Q: What are the starting sequences?

A: The target is a DUF507 domain-containing protein from the Nitrospinae/Tectomicrobia group: MRISREKINHLSNLIVKDLEDSEDVSFLGETTDVRINIVRAITNELTIDDDIDEEVRRVLSSYSSRLIEGTREWEILYVKHYEQEATRRGV

The starting design is a 70-residue minibinder: NDEEEEEEREEILRKAVLKILAKRIASNIKDALIKVKNEGAFKNLLRKLAKRMLKFIKEDEEEEDEDDED

Backbone model:
């Protein structure tokens, strides 16, 4: 997981504060309700990210033993496959 | 240093993925939870989301969790 679960909650609170402080953004409901749903949205997306990351790594591992994780070629293919998998899942 | 090269590679990957995640988060909350005034405000939201997430990823890798260590 790129961001720990404890930090997800902290991050979500900071994002909510940024939104509350912005004059270009309005909340559609009670601040507490919006907070909870923003936290939920971020947590859900990061959980999906972890699932996609695992699937993409499995796909890339099957390509070729010459495709070494962490190399520039690997990273370019990773992002490409990440986007394809995210699209396939409807996210 | 080898550590600097690894950080650069990880940052490139994080930036690409974080842009995707920021767009999903912003899209999921826009119109359902918040209204933004214009496209410029929406783009600012995306930028701030990605920037915040990147900072937390880097702190998680280099430093302790600030919330629970106190």

Q: Where does it sit?

A: Its first helix lies against target I42, E45 and Y82, its short strand pairs with the target's around S26, and its second helix covers target I3, L11 and I15. All structures and changes in binding here are computed predictions, not measurements.

Q: What do F56L and E63D do in the second helix?

A: Predicted binding is about unchanged, so the starting design stays. Leucine keeps target K7 and L11 but gives up I3, H10 and L14, suggesting that the ring is dispensable. Either acid at 63 only grazes target K7.

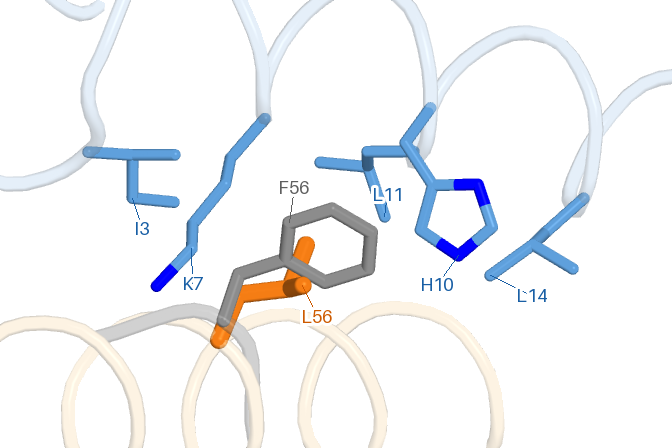
F56L beside target I3, K7, H10, L11 and L14, with the old side chain gray, the new one orange and target residues blue. Here and below, any dashes link polar atoms that lie close in one sampled model; the description keeps to bonds found in a majority of the models.

Q: What about R24F, I29L and L33F in the first helix?

A: This design ranks far lower and cannot be placed reliably. Phenylalanine cannot make R24's hydrogen bond to the target V91 backbone, and a ring at 33 may crowd target N37 and I38. I29 had only marginal contacts. No single cause is isolated.

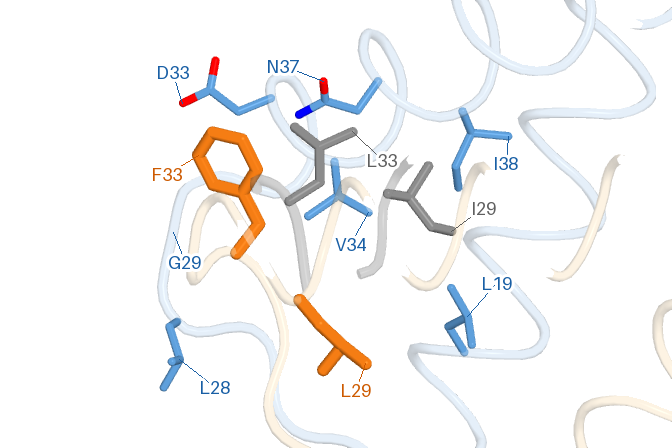
L33F and I29L near target L19, V34, N37 and I38.

Q: And I34R with E59K?

A: Predicted binding is far weaker, with no dependable pose. Strand residue I34 rests against target L19, V25 and F27, a greasy patch probably unsuited to a charge. E59 only brushed target K7.

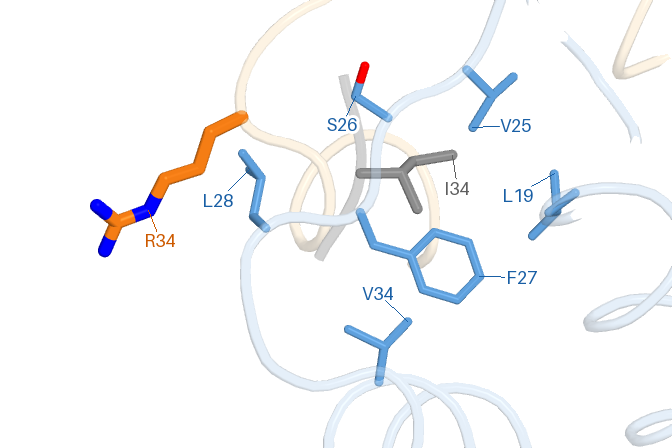
I34R laid onto the earlier design's pose, near target L19, V25 and F27.

Q: How do L33T, K48R and F56A fare?

A: They are predicted to boost binding, making this the best design so far. T33 keeps the backbone hydrogen bond with target L28 and the N37 contact, trading I38 for V34. In the second helix, R48 forms a salt bridge with target D18, where lysine had no lasting contact, while A56 retains only target K7. The bridge may help, but the credit is shared.

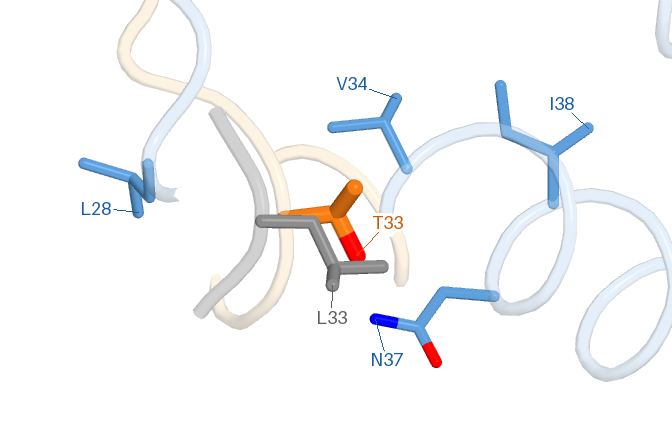
L33T beside target L28, V34, N37 and I38.

Q: Building on that, what about N38G, I57L and E59K?

A: The design ranks lower. Glycine removes the hydrogen bond from the binder's loop to target D24, and K59 brings a like charge near target K7, loosening that contact. Either could hurt. L57 touches target M1 and I3, as isoleucine did.

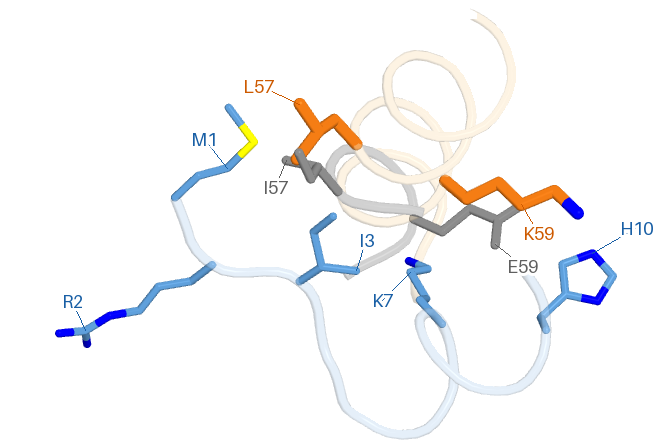
I57L and E59K near target M1, I3 and K7.

Q: What happens with L18Y, L21F and I34S?

A: They are expected to reduce affinity sharply, and the pose becomes uncertain. In the first helix, both leucines touched target M1, and L21 also met E45 and D49; rings may fit poorly there. Small, polar serine is also a doubtful match for the hydrophobic patch under I34.

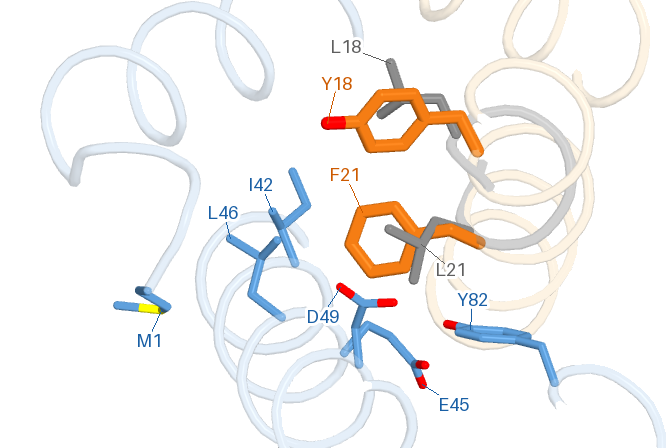
L21F and L18Y near target M1, E45, L46 and D49.

Q: And L21F paired with D60A?

A: Predicted binding is much weaker. F21 trades target D49 for L46. Alanine, late in the second helix, loses D60's hydrogen bonds to target S4 and its salt bridge with K7. That loss is a plausible cause, though the ring may contribute.

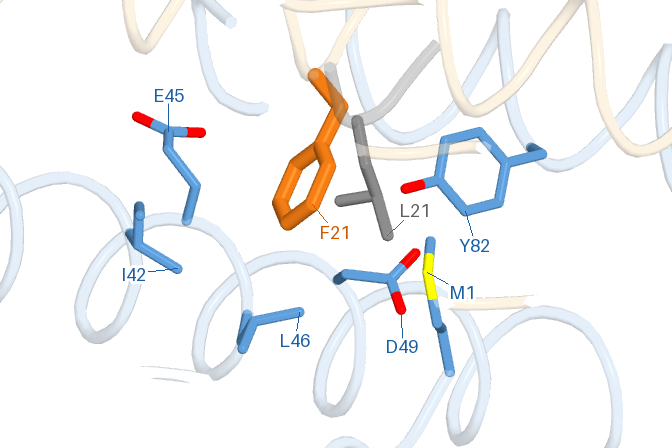
L21F beside target M1, E45, L46 and D49.

Q: What do I34V and D60E do?

A: The design ranks about level, and neither mutation is kept. Valine loses target L19 but still covers V25 and F27, while glutamate preserves the bonds to target S4 and K7. Both positions appear to tolerate a small size change that conserves the chemistry.

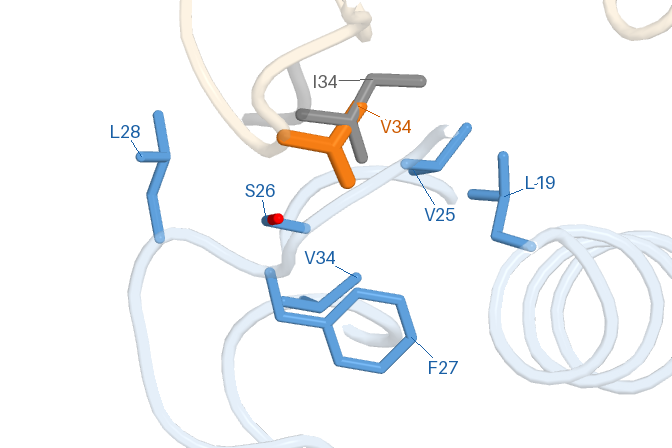
I34V beside target L19, V25 and F27.

Q: How about R9E and M53G?

A: These are predicted to weaken binding greatly, leaving no trustworthy pose. Glutamate cannot donate the hydrogen bond that R9, in the first helix, gave the target G70 backbone. Glycine removes the side chain that met target I3 and may destabilize the second helix.

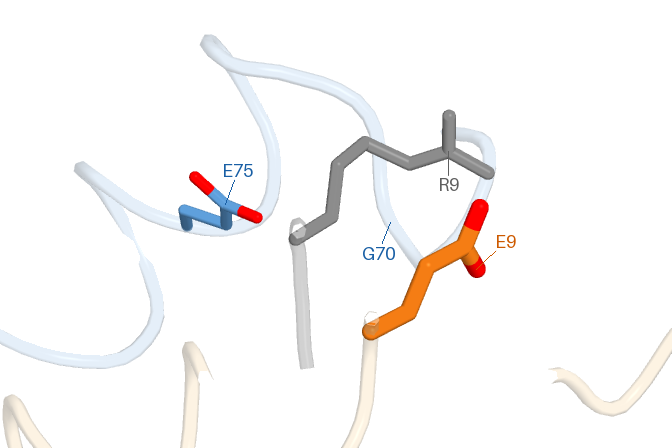
R9E laid onto the earlier design's pose, near target G70 and E75.

Q: What comes of I20R, A41I and R52I?

A: The design ranks much lower. In the first helix, R20 keeps target Y82 and turns an E83 contact into a salt bridge; in the second, I41 leans more firmly on target D24. But I52 loses the salt bridge to target D18 and contact with L11 and I15, keeping only L14. That may outweigh the gains.

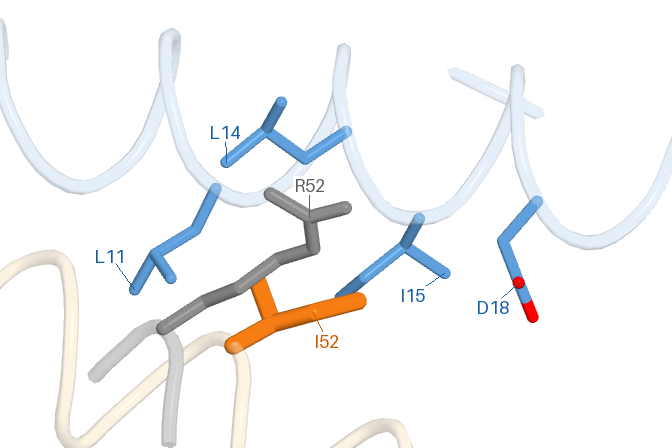
R52I beside target L11, L14, I15 and D18.

Q: And K37L with M53R?

A: Predicted binding is far weaker, and the binder's placement is unclear. Loop residue K37 met target D24 through its backbone, which leucine could also do, though without a complementary charge. Arginine puts a charge where methionine lay against hydrophobic target I3, a likely mismatch.

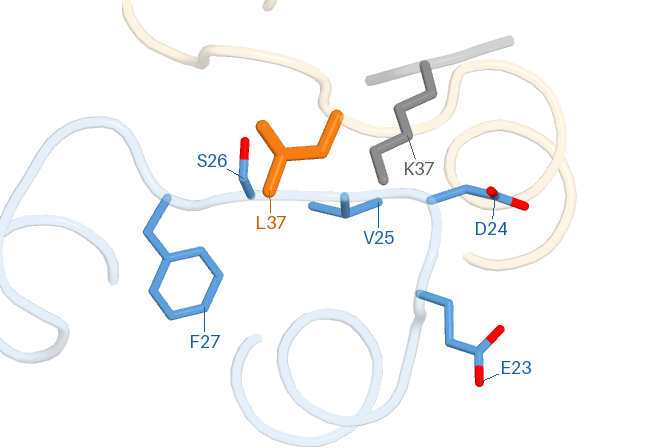
K37L laid onto the earlier design's pose, near target E23, D24 and V25.

Q: What do E6K and E10M do in the first helix?

A: They are expected to enhance affinity, and both join the best design so far. Neither glutamate held a steady contact. Now M10 rests on target G70, and K6 just reaches E69. Removing negative charge near that acidic loop residue may help alongside the new packing.

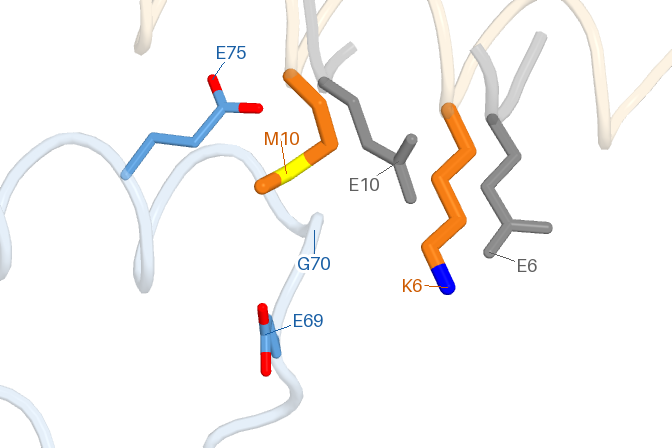
E10M and E6K near target E69, G70 and E75.

Q: From there, what about V36W, K37F and R48I?

A: They are predicted to diminish binding greatly. W36, on the strand, gains target L19 and V25, and F37 adds V25 and S26 while keeping its backbone bond. I48 still touches target D18 but cannot form the salt bridge. The extra packing apparently fails to compensate, or itself strains the fit.

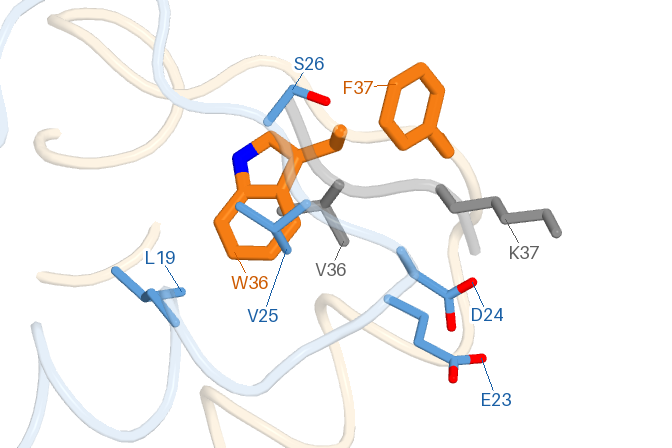
K37F and V36W near target L19, D24, V25 and S26.

Q: How do I20V, A32L and I34M fare?

A: This design ranks far lower. Shorter V20 loses target Y82. Position 32, in the first helix, still only skims target L28, and M34 touches the same patch as isoleucine. Methionine may suit a strand less than a branched residue, but the contacts hardly explain so large a drop.

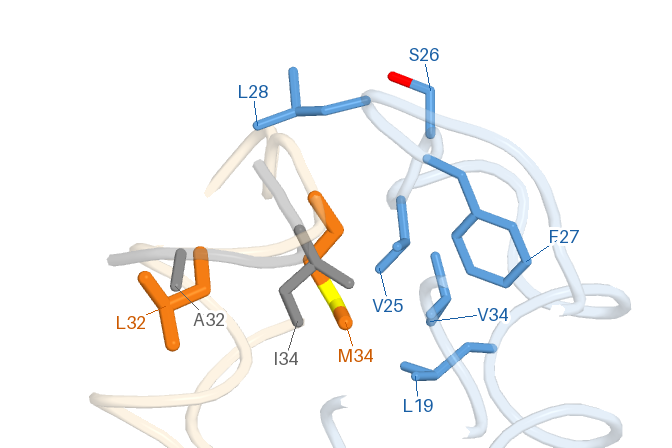
I34M and A32L near target L19, V25, F27 and L28.

Q: And I25L with M53I?

A: Predicted binding is much weaker. L25, in the first helix, keeps target A41, I42 and E45. I53 scarcely reaches target I3, and nearby R48 and R52 lose some packing. Methionine's long, flexible chain may matter, although an effect of L25 cannot be excluded.

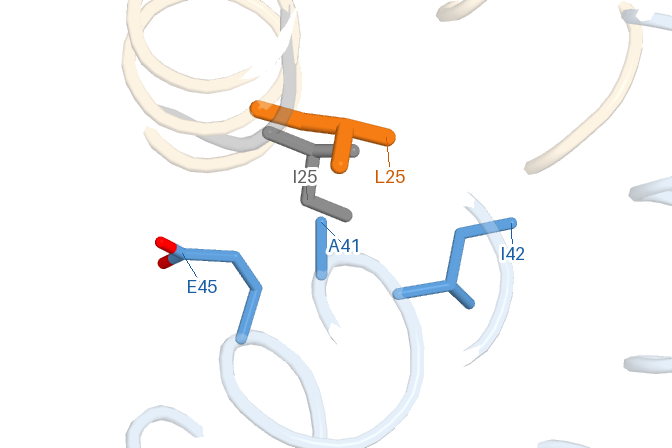
I25L beside target A41, I42 and E45.

Q: What about I20R with K35R?

A: They are predicted to strengthen binding, and both are kept. R20 retains target Y82, adding a salt bridge with E83 and a hydrogen bond to the V91 backbone. Strand residue R35 makes the same backbone bond with target S26 as lysine. The contacts point to R20, and suggest that its earlier poor showing involved A41I or R52I.

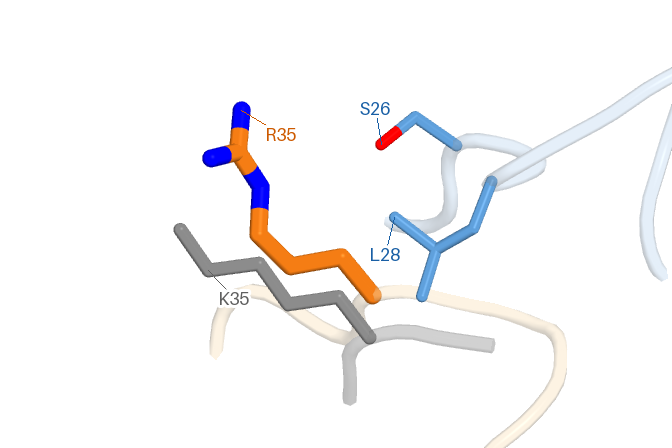
K35R beside target S26 and L28.

Q: Which design is best overall?

A: That last one ranks far higher than the start and has a confidently predicted interface. It carries E6K, E10M, I20R, L33T, K35R, K48R and F56A: NDEEEKEERMEILRKAVLKRLAKRIASNIKDATIRVKNEGAFKNLLRRLAKRMLKAIKEDEEEEDEDDED

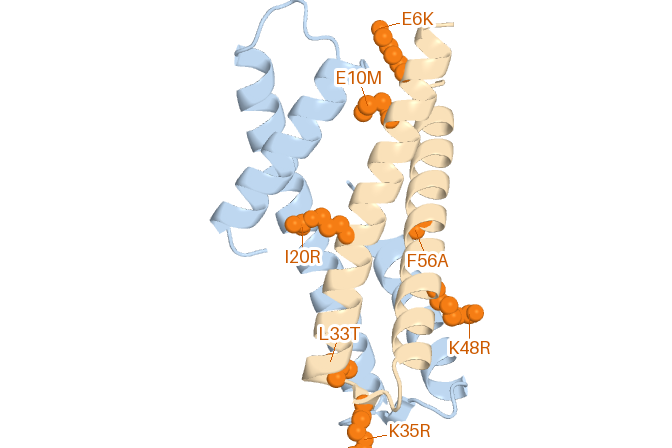
The final complex, with the target pale blue, the binder pale orange and side chains that differ from the start as orange spheres.

Q: What does this target want from a binder?

A: The predictions favor arginines facing its acids: binder R9 at target E75, R20 at E83, R24 at E45, and R48 and R52 at D18. They favor an acid at binder 60 for target S4 and K7, and a hydrogen-bonding residue at 38 for target D24.

Backbone pairing through binder 33, 35 and 37 holds the strand region, with isoleucine or valine at 34 on the target's hydrophobic patch. Methionine appears to suit 53, against target I3, and 10, against G70, while 56 can be small.

The predictions disfavor rings at 21, charged or polar residues at 34, replacing M53, and removing the salt bridges to target D18 or K7. Because these mutations come in groups, each preference remains an inference.